Q: A tryptophan sits in a loop of the binding site, with tyrosines nearby. The target is a flavodoxin-like domain-containing protein from Prevotellaceae, with this sequence: MNTPPLIAYYSYSGITKALAEDIALITDGELLALIPQKPYSFSYNTAVKEIRQEIERGYCPPLSNCFDSVAVYDTIFIGSPNWLKTFAPPIRSFLRSVDLTGKTIIPFCTHGGGGFGHMVEDLQHECSNCLLKEGIALKGNYDLEEVQKWIISL

The starting design is a 66-residue minibinder: RKRFRRIAESPDEDFLSLIRAAQEALGIDEDDDIIVYFIDGRTYLVTPRGRVYLITPDGRVYLVRR

Predicted structure:
Amino acid sequence: MNTPPLIAYYSYSGITKALAEDIALITDGELLALIPQKPYSFSYNTAVKEIRQEIERGYCPPLSNCFDSVAVYDTIFIGSPNWLKTFAPPIRSFLRSVDLTGKTIIPFCTHGGGGFGHMVEDLQHECSNCLLKEGIALKGNYDLEEVQKWIISL
Amino acid sequence: RKRFRRIAESPDEDFLSLIRAAQEALGIDEDDDIIVYFIDGRTYLVTPRGRVYLITPDGRVYLVRR
């Protein structure tokens, strides 16, 4: 019997959180919400400006929750909304804080039409010694059956 | 079970283009901030004055609440 997966995710407004929770339910996985100490603005145009600046700078925001080690997990799901073609900066903060050597990494994202963008490539750049699978990119109105079928196919 | 009101989460390039087109159609300046909701598969834009518009996937806007 395999060790339950870790499901690490960032969610701005709960849409990616809902997908992470569905994955956890199906896989019996452990949820880890990545929470930046300074939240992004709720106003759309302001948030987009904040997001663009952080992504362009490669910023790693400090997280309000620490994670000591992922050593006990063989499989780690990493989830983010698609922000300007990539994952949100709190994901980078997590990736830089843990050793992913030898882990199977399964990305998931929520998007408004852009799919993964280049998020999978960016994840590979951050963890060169892990086994990265392509994962799933879904709009927020996905059906649970889509998630169930995807997980079975892994 | 996607009935909850949620602020739209994913400004990817396609979504940015959709919202920009909606703002242009409504005469909303990009310096005038808005709130964008995603509710049951539909995208809604709330103007600074509180009017609510439905944004269709093809970029059309329909007033749904004054």

How are changes to it judged?

A: Every structure and outcome here is computed from a model of the interface, not measured. Each round swaps binder residues and compares the result with the parent, the best design so far.

Q: Will p.Asp33Tyr with p.Ile34Asn let the binder engage the target more strongly?

A: No, far less strongly, by prediction. In the parent, loop residue Asp33 hydrogen-bonds to target Thr46, while Ile34 rests on target Tyr44 and pairs backbones with it. The variant has no reliable pose, so either swap could be responsible.

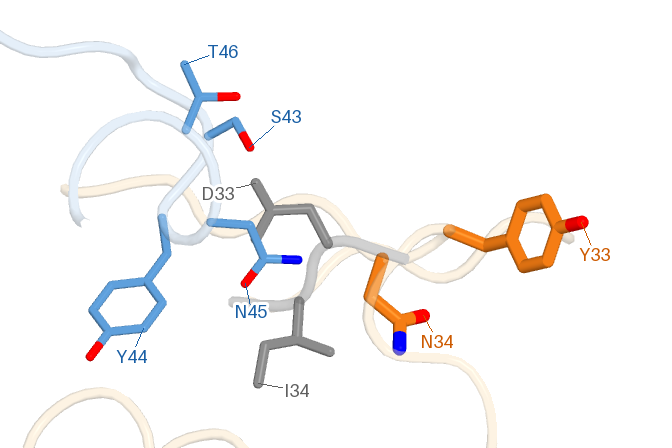
Binder swaps p.Asp33Tyr and p.Ile34Asn by target Ser43, Tyr44, Asn45 and Thr46, with old side chains gray, new ones orange and target residues blue. These views use one predicted model apiece and draw its polar contacts as dashes; the description keeps to bonds found in a majority of the models.

Q: What do p.Pro11Leu and p.Ile35Tyr do to affinity?

A: They raise predicted affinity, and this becomes the parent. In the binder's loop, Pro11 lay against target Trp83. Leucine keeps that contact, reaches target Tyr44, Val48 and Ile51, and adds a backbone hydrogen bond to target Asn82, plausibly using the amide hydrogen proline lacks. On the strand, Ile35 only grazed target Phe42; tyrosine settles against it and hydrogen-bonds to target Ser43. Both may contribute.

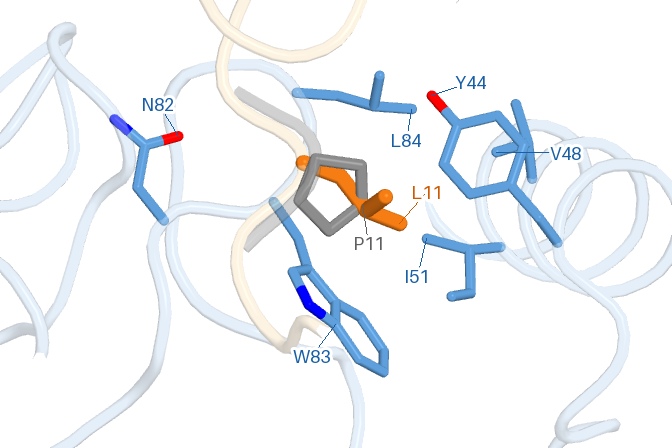
Swap p.Pro11Leu among target Tyr44, Val48, Ile51 and Trp83.

Q: Should I expect p.Arg6Glu with p.Glu9Arg to boost binding?

A: No, expect a steep decline, with no dependable pose. Binder Arg6 lay along target Ser13 to Ile15. Binder Glu9 hydrogen-bonded to target Ser11, Ser13, Thr16 and the backbone from Tyr12 to Thr16. That loop typically cradles the flavin's phosphate in flavodoxins, so it probably suits arginine poorly, though both charges flip together here.

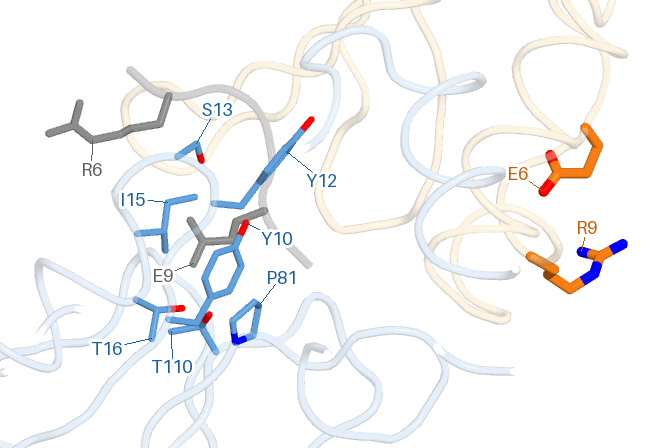
Swaps p.Arg6Glu and p.Glu9Arg, laid onto the parent's pose, near target Tyr12, Ser13, Ile15 and Thr16.

Q: Does p.Glu9Asp with p.Leu16Ile improve binding, or is it a liability?

A: It's a predicted liability. Aspartate keeps the charge and most of the hydrogen bonds, but misses the backbone of target Ile15. In the binder's helix, Leu16 leaned on target Val48, which isoleucine only brushes. Shorter reach at either position could explain the loss.

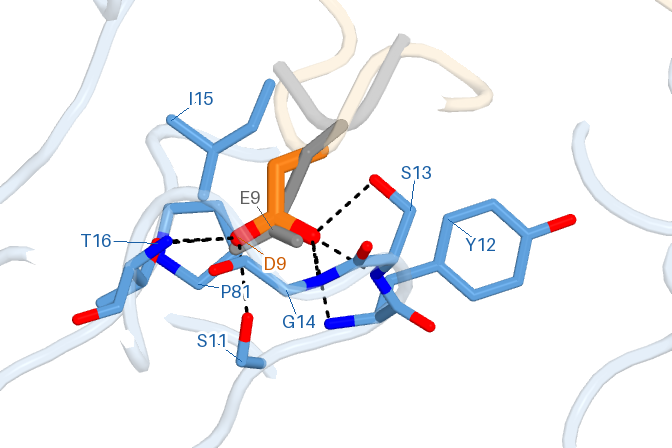
Swap p.Glu9Asp in the target loop from Ser11 to Thr16.

Q: Choose one label for p.Leu11Phe with p.Arg20Glu: beneficial, detrimental or neutral.

A: Beneficial in the model, and both swaps pass into the new parent. Phenylalanine keeps leucine's contacts and adds target Tyr12 and Ala47, apparently filling this hydrophobic pocket more fully. Binder position 20 has no lasting target contact before or after, so the ring is the likelier cause, though it is not tested alone.

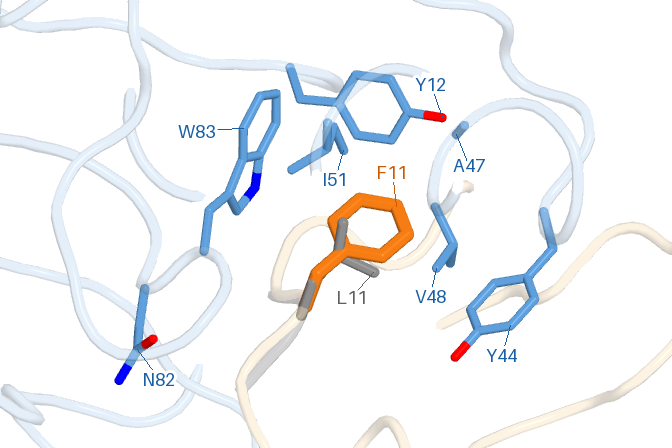
Swap p.Leu11Phe among target Tyr12, Tyr44, Ala47, Val48, Ile51 and Trp83.

Q: Does p.Leu16Asp with p.Gln23Met impair binding?

A: Yes, predicted binding is badly impaired. Binder Asp16 gives up target Val48 for a hydrogen bond to target Tyr44 and a salt bridge to target Arg52. Binder Met23 touches target Asn45 but loses glutamine's hydrogen bond to it. The new polar contacts may not repay the cost of stripping water from a charge beside a greasy patch.

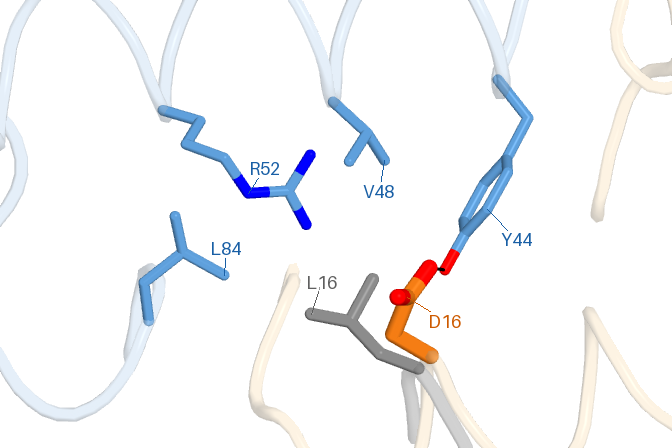
Swap p.Leu16Asp near target Tyr44, Val48, Arg52 and Leu84.

Q: Will p.Phe11Trp with p.Asp33Ser give stronger engagement?

A: No, the prediction is much weaker. Tryptophan stays in the pocket but loses target Val48. Binder Ser33 drops aspartate's hydrogen bonds to the target backbone from Tyr44 to Thr46 and to the Thr46 side chain. The ring may be too large, or the lost carboxylate may account for everything.

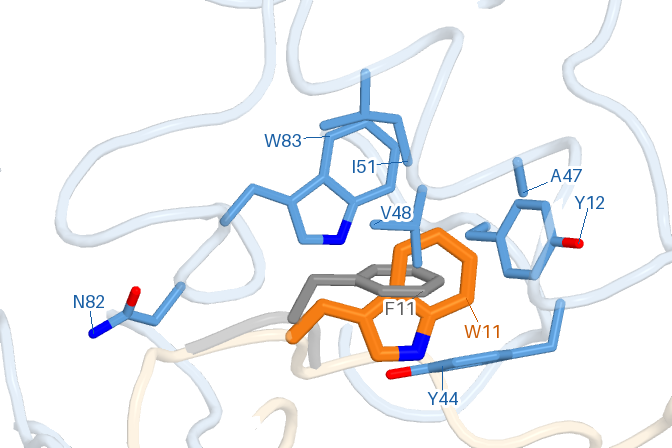
Swap p.Phe11Trp among target Tyr12, Tyr44, Val48, Ile51 and Trp83.

Q: What happens to affinity with p.Ser10Ala and p.Leu16Met?

A: Nothing meaningful; computed affinity holds steady, and the parent stays. Binder Ala10 still touches target His111 but loses serine's hydrogen bonds to the backbone of target Thr110 and His111. Binder Met16 keeps target Val48 and adds Leu84, as suits a flexible hydrophobic chain.

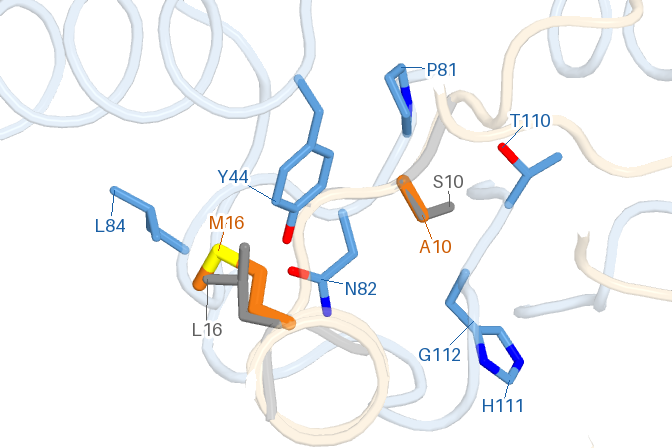
Swaps p.Ser10Ala and p.Leu16Met near target Tyr44, Leu84, Thr110 and His111.

Q: Should I expect a boost from p.Ser10Ala with p.Glu13Asp?

A: No, expect no change. Alanine sheds the same hydrogen bonds, while binder Asp13 keeps glutamate's salt bridge to target Lys85. With alanine tolerated beside two different swaps, the serine hydroxyl looks dispensable.

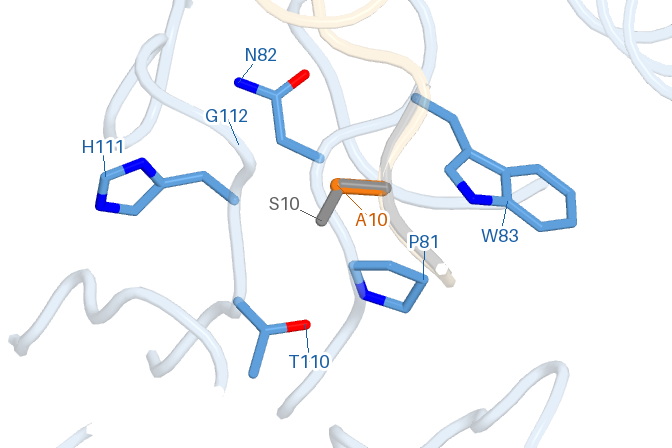
Swap p.Ser10Ala beside target Thr110, His111 and Gly112.

Q: Is p.Ile7Ser with p.Phe38Tyr an improvement or a liability?

A: A liability, as modelled. Binder Ile7 lay against target Tyr12, Ser13 and Phe42; serine keeps only the Phe42 contact and the backbone hydrogen bond to Ser13. On the binder's strand, Tyr38 stays on target Ile15 and Gly140 and now hydrogen-bonds to target Asn141. Losing hydrophobic bulk beside the target's aromatic rings may outweigh that.

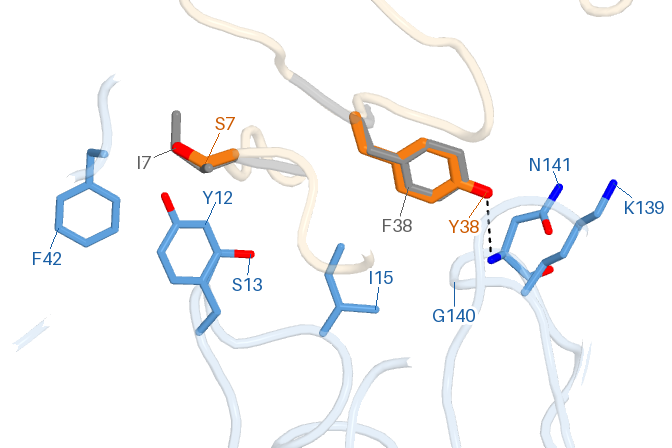
Swaps p.Ile7Ser and p.Phe38Tyr near target Tyr12, Ile15, Phe42 and Asn141.

Q: Which label fits p.Ile7Leu with p.Leu16Met: beneficial, detrimental or neutral?

A: Neutral, by prediction. Binder Met16 again spans target Val48 and Leu84. Binder Leu7 loses the same packing on target Tyr12 and Ser13 that serine did, so those contacts alone cannot explain the earlier decline. What may matter is a hydrophobic group against target Phe42.

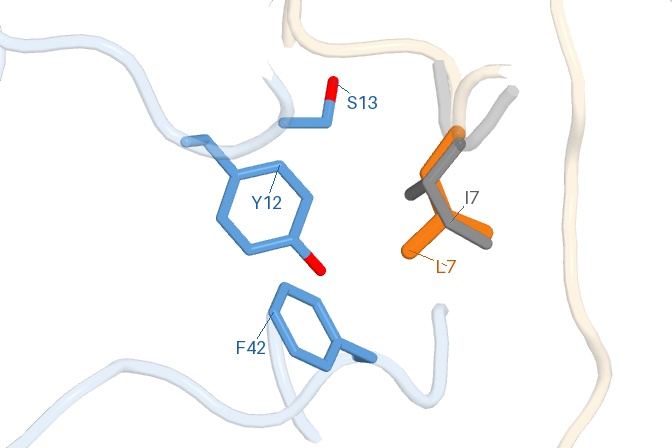
Swap p.Ile7Leu by target Tyr12, Ser13 and Phe42.

Q: Does p.Leu16Met with p.Phe38Glu impair binding?

A: No, modelled binding is left intact. Methionine behaves as before. Binder Phe38 covered target Ile15, Gly140 and Asn141, whereas glutamate only skims the first two. The ring seems to contribute little.

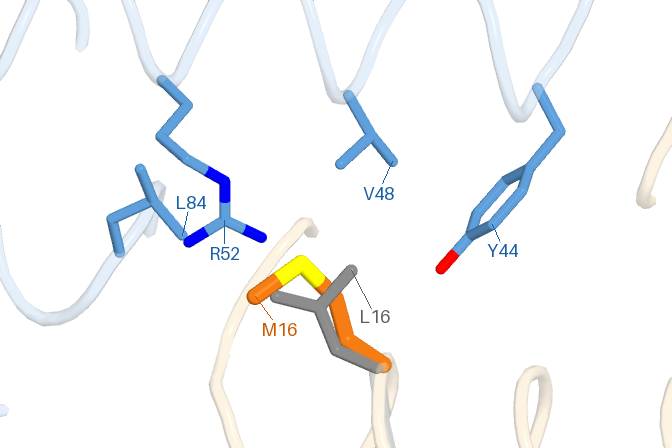
Swap p.Leu16Met near target Tyr44, Val48, Arg52 and Leu84.

Q: Will p.Arg5Lys with p.Phe38Tyr make the binder engage more strongly?

A: No, about as strongly in the model. Binder Arg5 hardly reached target Ile15, and lysine makes no lasting contact. Binder Tyr38 again hydrogen-bonds to target Asn141, with no net benefit. That points to p.Ile7Ser as the likelier problem in their earlier pairing.

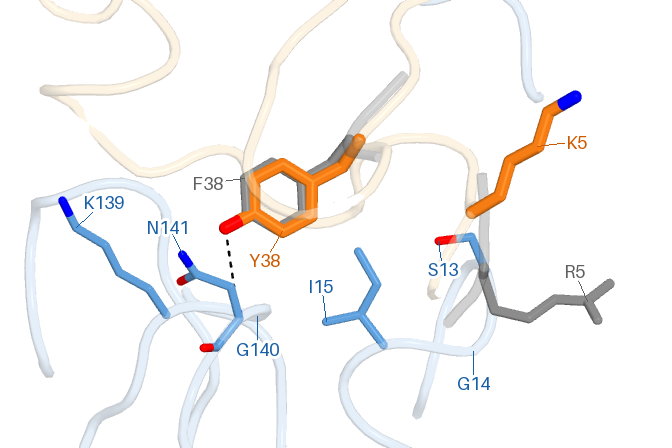
Swaps p.Arg5Lys and p.Phe38Tyr near target Ile15, Gly140 and Asn141.

Q: What do p.Glu9Trp and p.Glu30Lys do to affinity?

A: They lower predicted affinity sharply. Tryptophan loses glutamate's whole hydrogen-bond network and only grazes target Ser13, Ile15 and Trp83. Binder position 30, in a loop, goes from brushing target Asn45 to a backbone hydrogen bond with it. Removing the carboxylate from its cradle is the probable cause.

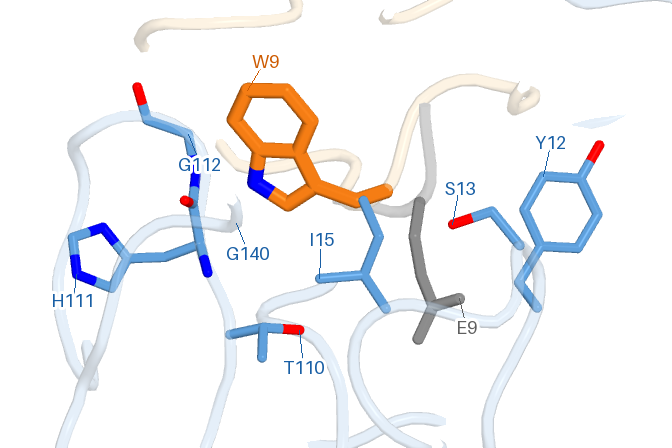
Swap p.Glu9Trp near target Tyr12, Ser13, Ile15 and His111.

Q: Should I expect p.Lys2Asn with p.Asp32Glu to boost binding?

A: No, expect no change. Binder Lys2 only skimmed target Asn141 to Asp143, and asparagine has no stable contact. Binder position 32 hydrogen-bonds to target Asn45 through its backbone, which either acid can do.

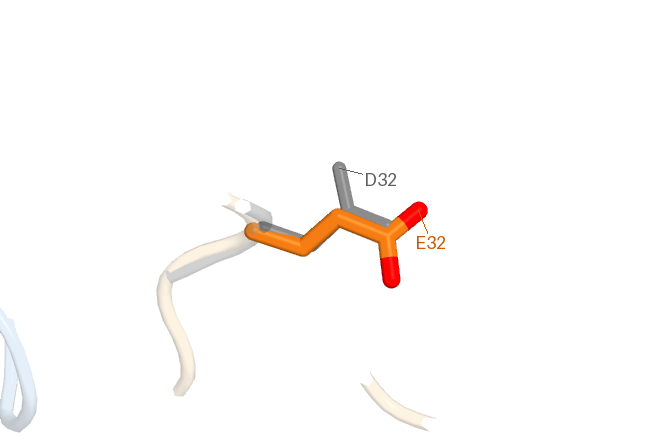
Swap p.Asp32Glu, with no target residue close enough to draw.

Q: Does p.Glu9Ala with p.Val36Asp improve binding, or is it a liability?

A: It's a severe predicted liability, leaving no trustworthy pose. Alanine has no carboxylate to offer the target's Ser11 to Thr16 loop. Aspartate puts a charge on the binder's strand where Val36 rested on target Tyr44. Either change could be enough.

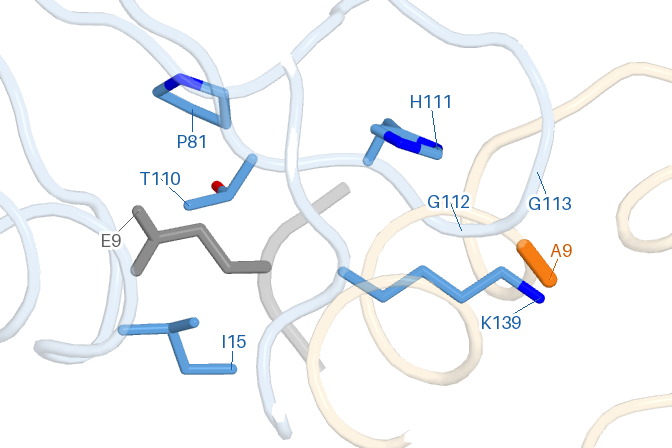
Swap p.Glu9Ala, laid onto the parent's pose, near target Ile15, Pro81, Thr110 and His111.

Q: Choose a label for p.Leu16Ser with p.Tyr35Ala: beneficial, detrimental or neutral.

A: Strongly detrimental, by prediction. Binder Ser16 leaves target Val48 and scarcely reaches Tyr44. Binder Ala35 loses tyrosine's contacts with target Phe42 and Ser43. Both swaps uncover target surface, and their shares of the loss cannot be separated.

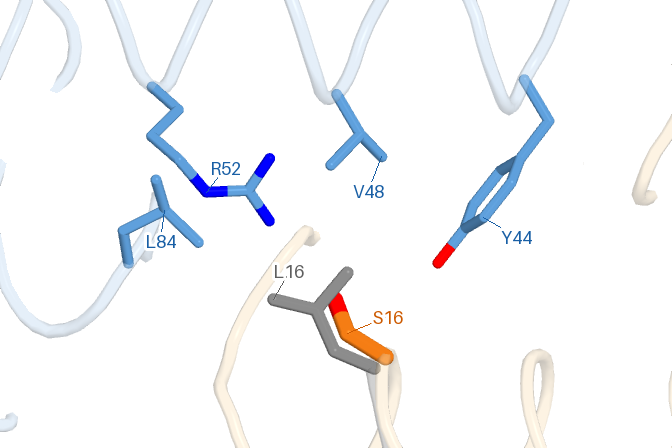
Swap p.Leu16Ser near target Tyr44, Val48, Arg52 and Leu84.

Q: Does p.Ser10Leu with p.Asp14Met impair binding?

A: Yes, computed binding is impaired. Binder Leu10 presses on target His111 and Gly112 and loses serine's hydrogen bonds, while neighbouring Glu9 and Phe11 lose bonds to the backbone of target Ile15 and Asn82, respectively. Since alanine is tolerated, crowding is a reasonable inference. Binder Met14 touches target Gly113 as aspartate did, but may share the blame.

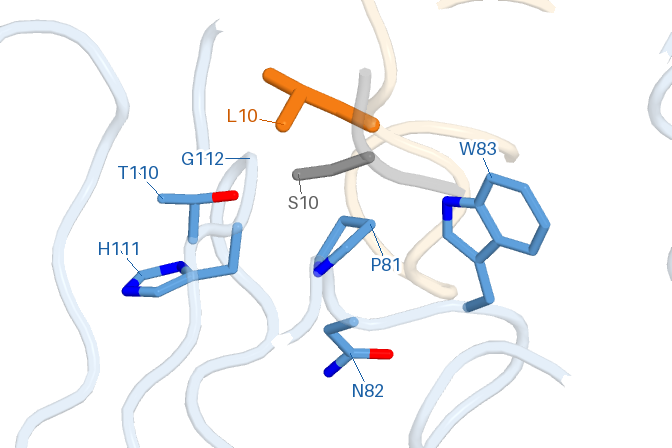
Swap p.Ser10Leu near target Asn82, Trp83, His111 and Gly112.

Q: Will p.Arg5Ile with p.Gly41Thr let the binder engage more strongly?

A: No, less strongly in the prediction. Binder Ile5 loses arginine's faint touch on target Ile15. In a binder loop, Thr41 lies against target Asn141, which glycine barely reached, and binder Phe38 comes off target Gly140 and Asn141. Glutamate at position 38 gave up similar contacts harmlessly, so the contacts don't explain this result.

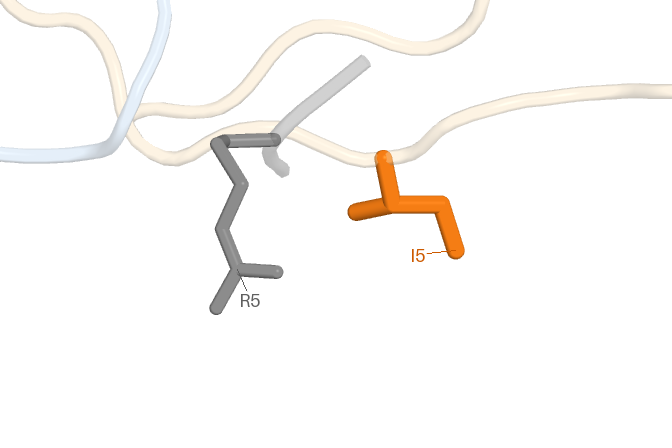
Swap p.Arg5Ile, with the parent laid onto the new pose and no target residue close enough to draw.

Q: Which design is best overall?

A: The one carrying p.Pro11Phe, p.Arg20Glu and p.Ile35Tyr, which is predicted to bind far better than the start, with a confidently modelled interface: RKRFRRIAESFDEDFLSLIEAAQEALGIDEDDDIYVYFIDGRTYLVTPRGRVYLITPDGRVYLVRR

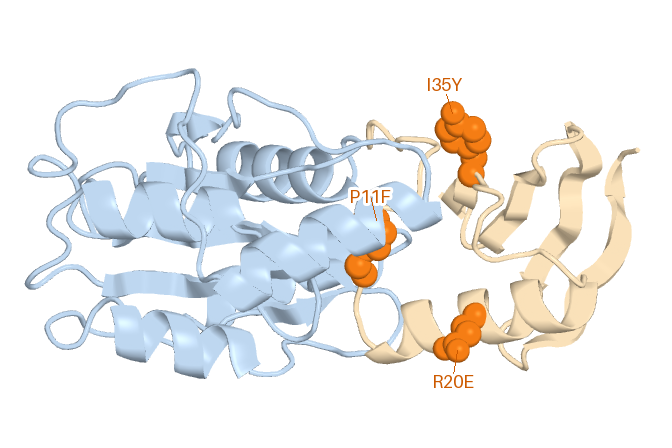
The final complex, with the target pale blue, the binder pale orange and side chains that differ from the start as orange spheres.

Q: What does this target want from a binder?

A: The predictions favor glutamate at binder position 9, held by the target loop from Ser11 to Thr16, and phenylalanine at 11, in the pocket lined by target Tyr12, Tyr44, Ala47, Val48, Ile51 and Trp83. Along target Phe42 to Thr46, they favor keeping binder Asp33 and Tyr35 for hydrogen bonds, and Ile34 and Val36 to cover target Tyr44.

Elsewhere on the binder, they favor leucine or methionine at 16, isoleucine or leucine at 7, a small residue at 10 and an acid at 13, facing target Lys85. Positions 2, 32 and 38 look forgiving.

Swaps always come in pairs here, so single-position advice is inference. On that basis, the predictions argue against replacing binder Glu9 or Asp33, putting polar residues at 7, 16, 34 or 36, and adding bulk at 10 or going beyond phenylalanine at 11.